Interface mutations in a minibinder against a Selenomonadaceae DUF2508 family protein

A binder to this site on the DUF2508 family protein from Selenomonadaceae must cover a helical surface whose chemistry changes along its length. Arginines crowd one end, tyrosines mark the other, and the stretch between them mixes acidic, neutral polar and hydrophobic side chains. All structures and outcomes described here are computed, with effects on binding judged from a modelled interface rather than measured.

Target sequence: MARTCLAERQEQERFNPDVCQRELAALPDDDARICFLRRHRRRLMDDLHVAQEKLSCVDYMIYELEQKRLDR

Starting binder sequence: SIEKIEELVEEAEELVEELEEAVDAGEVNEEVENKIDKVQDILDEIYNLIQEERAKGNHRPELHEFQKRRVEIRKRNSAIRKRLA

The 85-residue binder meets the target mainly through helices 2 and 3. Each design is made from the running best, initially the starting sequence, and compared with it. All mutations are in the binder, and target residues are always labelled as such.

1. E30Y, Q40M and Y47H alter helix 2, where E30 forms a salt bridge with target R38 and Y47 rests against target Q52. Q40 hydrogen-bonds to the backbone of target R42 and contacts target R42, M45 and H49. The design ranks lower. It yields no reliable pose, so the cost cannot be assigned among the three replaced side chains.

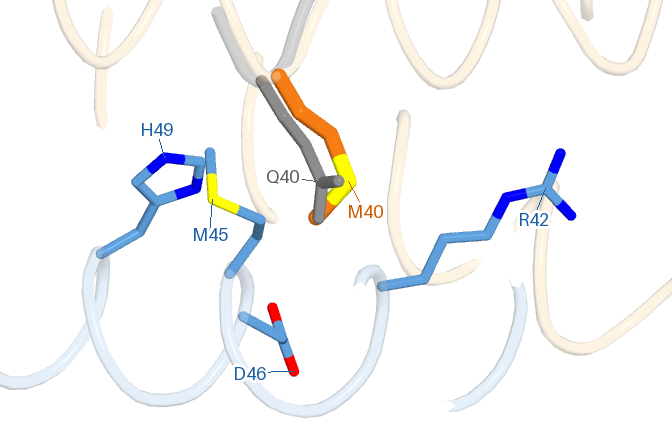
Q40M near target R42, M45, D46 and H49, with the old side chain gray, the new one orange and target residues blue. Only one of the repeated predictions is pictured each time, with dashes for its possible hydrogen bonds; the text goes by what most predictions agree on, which may be fewer bonds.

2. I36M and R54T replace helix 2 residues that only graze target R42 and S56, respectively. This pair ranks higher and becomes the running best. M36 lies against target R42, T54 makes no lasting contact, and the salt bridge from D41 to target R41 disappears. Flexible methionine may fit well along the arginine's hydrocarbon stem, although neither mutation is tested alone.

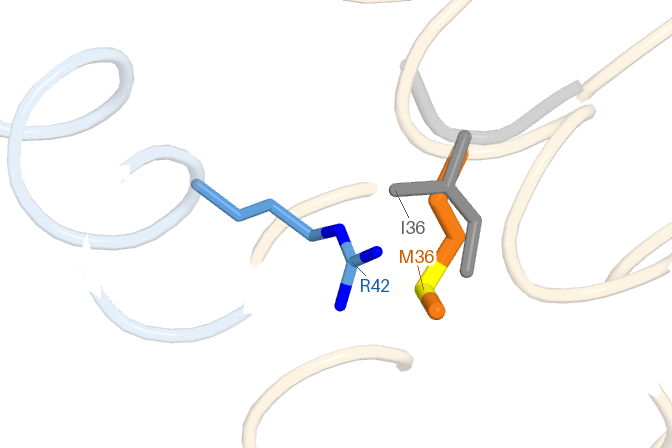
I36M beside target R42.

3. D37P exchanges the helix 2 aspartate that pairs with both target R38 and R42. The result ranks far lower. P37 touches target R42, but E30 and N34 lose their bonds to target R38, and R74 loses its salt bridge to target D46. Proline has neither a charge nor a backbone NH, so it probably disturbs the helix as well as the ion pairing.

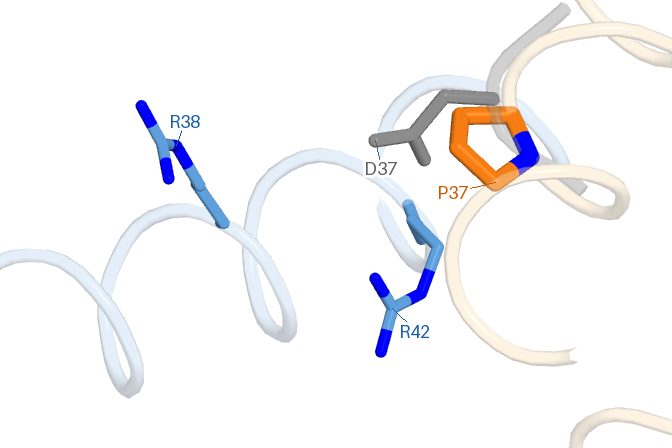
D37P with target R38 and R42.

4. M36Y puts an aromatic ring where the helix 2 methionine meets target R42. The design ranks worse, and M36 stays. Tyrosine still reaches that arginine, but Q40 no longer packs there, and salt bridges from E30 to target R38 and from E33 to target R39 are lost. The bulky, rigid ring may displace its neighbours.

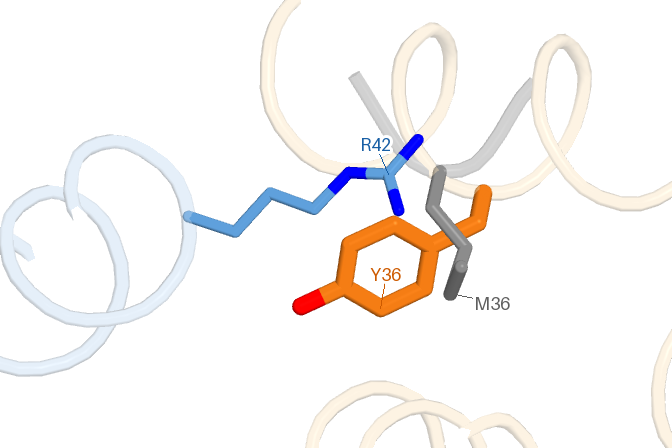
M36Y next to target R42.

5. Q40S shortens the helix 2 glutamine that bonds to the target R42 backbone and sits among target R42, M45 and H49. Serine ranks lower. It retains contact with target M45 and forms a backbone-mediated hydrogen bond with target H49, but misses target R42. Although D41 regains its salt bridge, R74 loses the one to target D46, and both D44 and R74 lose packing. Glutamine's reach appears to matter here.

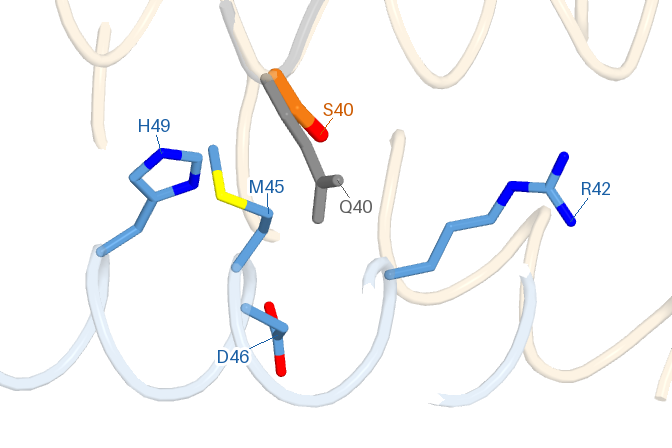
Q40S among target R42, M45, D46 and H49.

6. E33N and Y47R change two helix 2 residues, the first paired with target R39 and R42 and the second lying against target Q52. Together they rank far worse, and the binder cannot be placed with confidence. Removing an acid while adding a base plausibly suits the arginine-rich site poorly, though loss of the tyrosine ring could also be responsible.

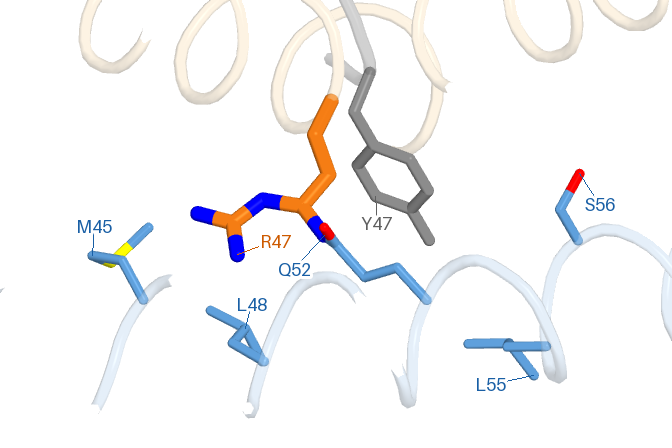
Y47R with target M45, L48, Q52, L55 and S56.

7. Y47Q changes only the helix 2 tyrosine that contacts target Q52. This design ranks far lower, with no dependable pose. Glutamine can still form hydrogen bonds, which suggests that tyrosine's broad aromatic surface supplies something a flexible polar chain cannot.

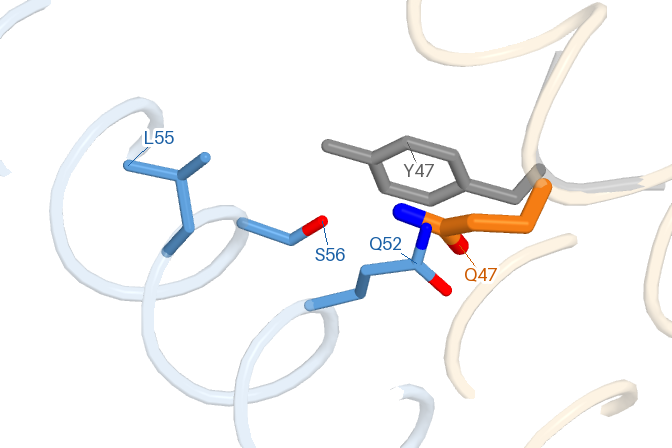
Y47Q near target Q52, L55 and S56.

8. L43E on helix 2 is combined with R74M and R81A on helix 3. L43 touches target H49, while R74 forms salt bridges with target D46 and E53 and lies across target H49 and V50. R81 also pairs with target D46 and contacts target R42 and R43. The combination ranks far worse, and its geometry is uncertain. A likely cause is that the target's acidic patch loses both partners while a new carboxylate arrives nearby.

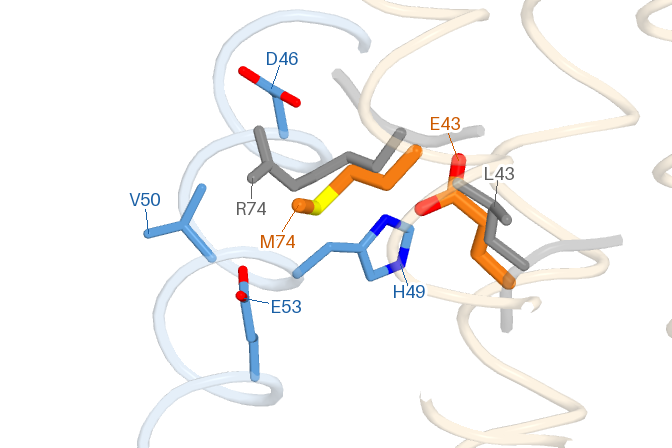
R74M and L43E with target D46, H49, V50 and E53.

9. L43M and R70H replace the helix 2 leucine against target H49 and the helix 3 arginine that hydrogen-bonds to target Q52. The design ranks far lower and gives no trustworthy pose. Histidine may be too short to keep the bond, or methionine may fit less snugly than leucine; the two effects are not separated.

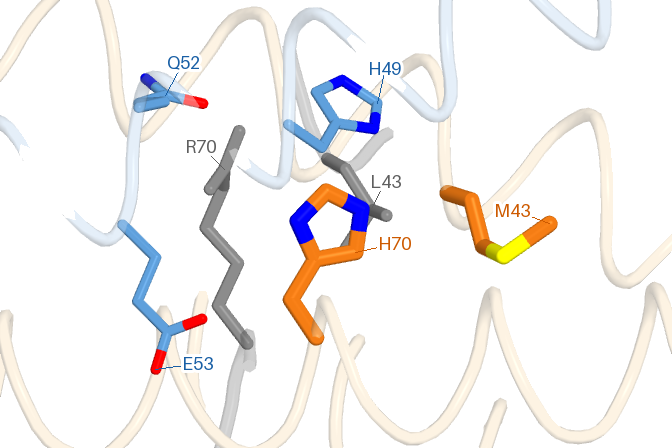
R70H and L43M near target H49, Q52 and E53.

10. Q40K, Q67L and R81P span both helices. On helix 2, Q40 contacts target R42, M45 and H49; on helix 3, Q67 touches target S56 and R81 pairs with target D46. This set ranks far worse. The binder adopts a different pose, with K40 paired to target D47 but close to the like charge of target R43. L67 has no stable partner, and P81 merely brushes target S56. Both the added lysine and a proline within helix 3 could disfavor the original arrangement.

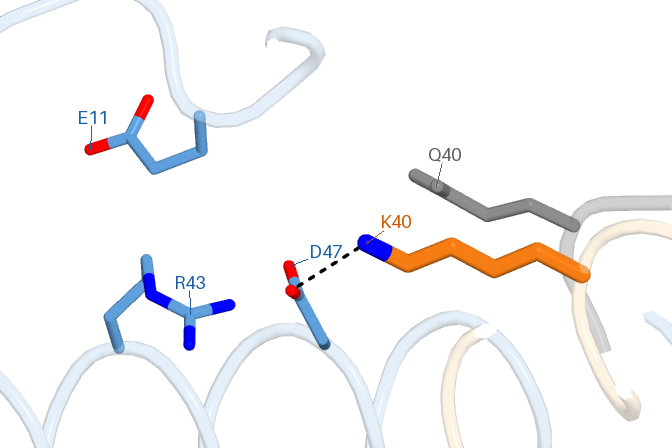
Q40K with target E11, R43 and D47, the earlier binder laid onto this design's pose.

11. D44L on helix 2 accompanies H64R and R81L on helix 3. D44 hydrogen-bonds to target H49, H64 has no consistent contact, and R81 pairs with target D46 beside target R42 and R43. The design ranks higher, and all three mutations carry forward. L44 now meets target M45, R64 meets target Y60, and L81 lies against target R42. Q40 and R70 gain hydrogen bonds with target H49 and D41 regains target R41, while M36 and Q40 lose some packing. Reaching the tyrosine end and removing a positive charge near the target's arginines may both help, but no mutation is isolated.

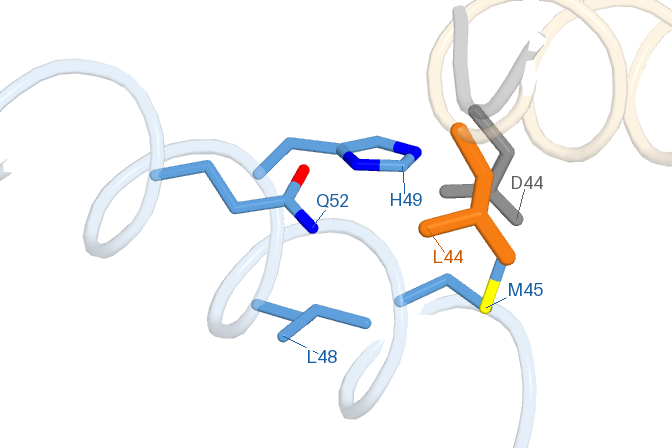
D44L among target M45, L48, H49 and Q52.

12. D37N, V71A and R74E affect both charged patches. D37 on helix 2 pairs with target R38 and R42; on helix 3, V71 touches target E53 and R74 bridges target D46 and E53. The variant ranks far lower, leaving no reliable structure. Reversing the charge at position 74 probably repels the target's acids, and neutralizing position 37 may add to the cost.

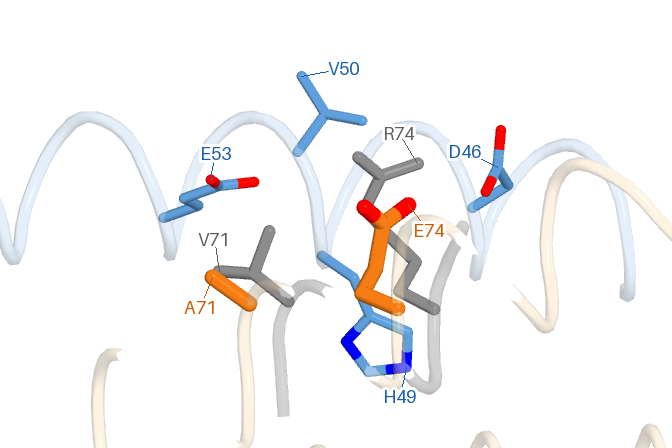
R74E and V71A with target D46, H49, V50 and E53.

13. D41Q and L43W replace helix 2 residues that pair with target R41 and contact target H49, respectively. The design ranks far worse. Q41 has no steady partner, W43 still touches target H49, and Q67 leaves target S56, while E33 and M36 gain contacts with target R39 and R42, respectively. These mixed changes do not explain so large a drop, though tryptophan may be too bulky here.

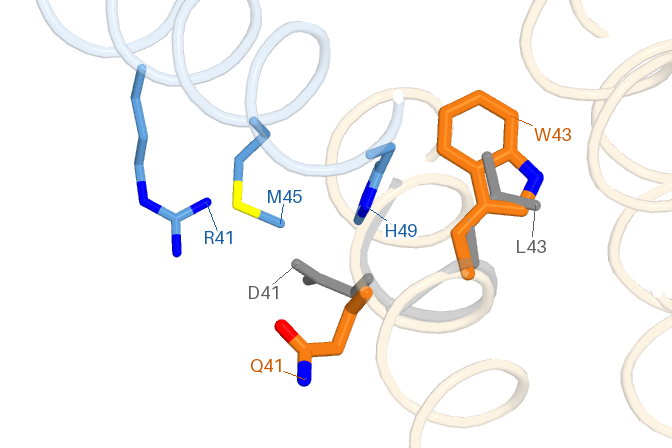
L43W and D41Q near target R41, M45 and H49.

14. L44I and Y47L on helix 2, with R64Y on helix 3, change the side chains resting on target M45, Q52 and Y60, respectively. The trio ranks far lower, and no pose is well defined. Given design 7, losing the ring at position 47 could suffice, although the other mutations may contribute.

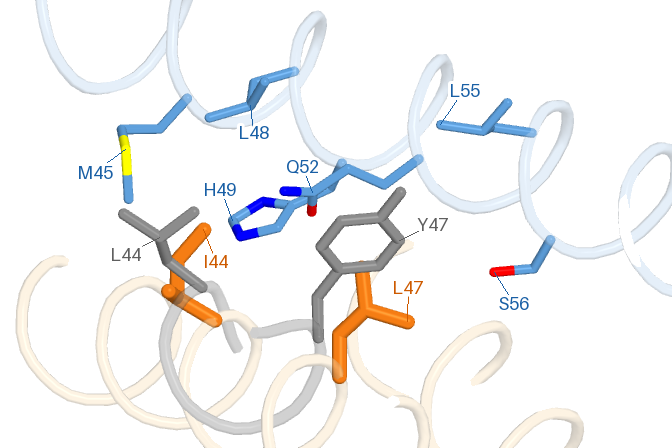
L44I and Y47L with target M45, L48, H49, Q52, L55 and S56.

15. L44Q places an amide where the helix 2 leucine touches target M45. Glutamine ranks better and joins the running best. It hydrogen-bonds to both target H49 and Q52. R64 gains a hydrogen bond to target Y60 and M36 returns to target R42, whereas Q40 and R70 give up their bonds to target H49 and D41 loses its salt bridge. Glutamine seems to combine the polarity that leucine lacks with more reach than the original aspartate.

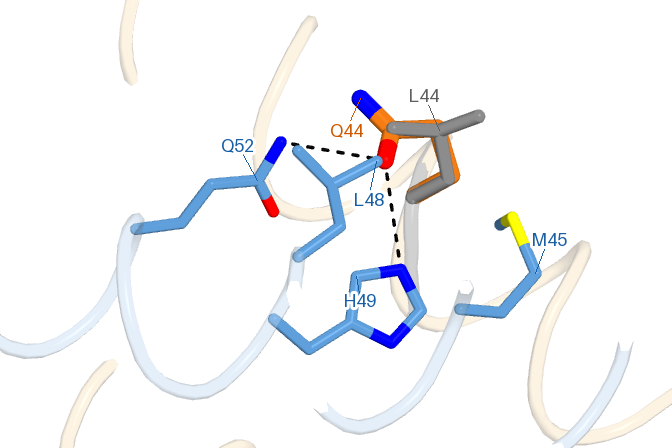
L44Q among target M45, L48, H49 and Q52.

16. E33R and D37E alter two helix 2 acids, E33 paired with target R39 and R42, and D37 with target R38 and R42. This design ranks far worse and cannot be docked reliably. An arginine facing the target's arginines is the likelier cause, but the longer acid at position 37 is not tested alone.

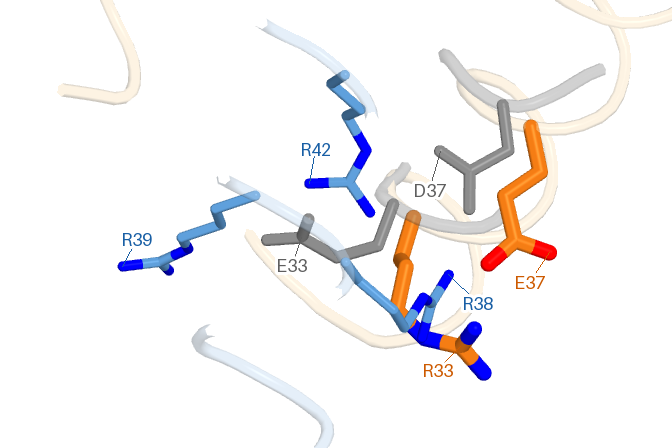
E33R and D37E with target R38, R39 and R42, the variant laid onto the earlier design's pose.

17. Y47D substitutes a short acid for the helix 2 ring against target Q52. It ranks far lower, again without a credible pose. As with the other replacements at this position, lost tyrosine packing is a plausible explanation.

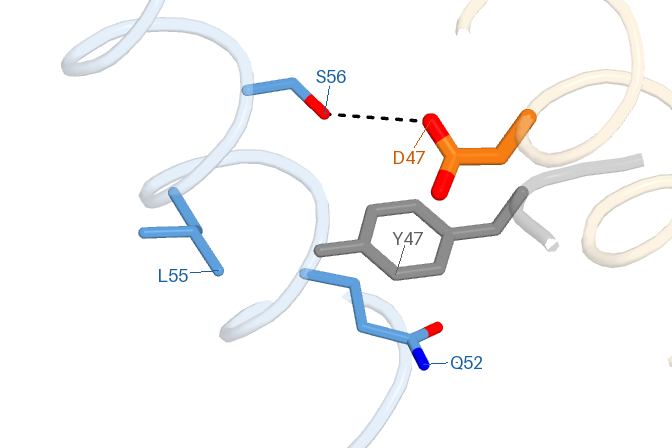
Y47D near target Q52, L55 and S56.

Design 15 is the best overall. It carries I36M, D44Q, R54T, H64R and R81L, ranks far higher than the start and has a confidently predicted interface.

Final binder sequence: SIEKIEELVEEAEELVEELEEAVDAGEVNEEVENKMDKVQDILQEIYNLIQEETAKGNHRPELREFQKRRVEIRKRNSAILKRLA

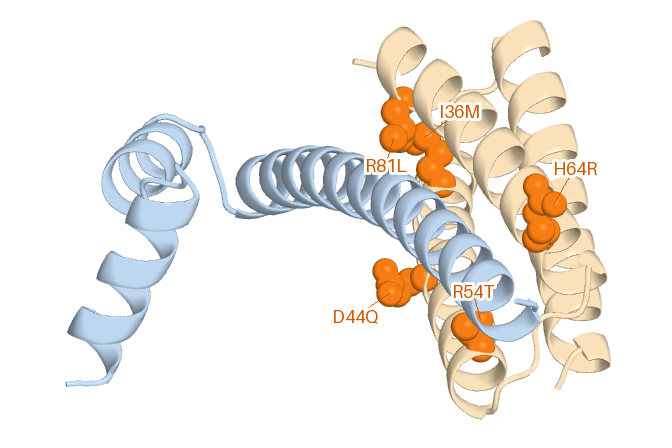
The final complex, with the target pale blue, the binder pale orange and side chains that differ from the start as orange spheres.

The predictions favor a binder that matches each zone of the target helix. At the basic end, acidic E30, E33 and D37 pair with target R38, R39 and R42, N34 adds a hydrogen bond, and nonpolar M36 and L81 lie against target R42. Opposite target D46 and E53, the favored arrangement has a long positive side chain, R74, supported by V71 and S78.

In the middle, the predictions favor glutamines at positions 40 and 44 around target H49, and tyrosine at position 47 against target Q52. Every design lacking Y47 ranks lower, including two single mutants that rank far lower. L43 and R70 are also worth retaining, though that evidence comes from combined mutations. At the far end, Q67, R64 and H59 contact target S56, Y60 and Y63, respectively.

The rankings argue against shortening position 40, placing tyrosine at position 36 and replacing Y47. They also caution against proline in the interface helices and against charge reversals facing either charged patch.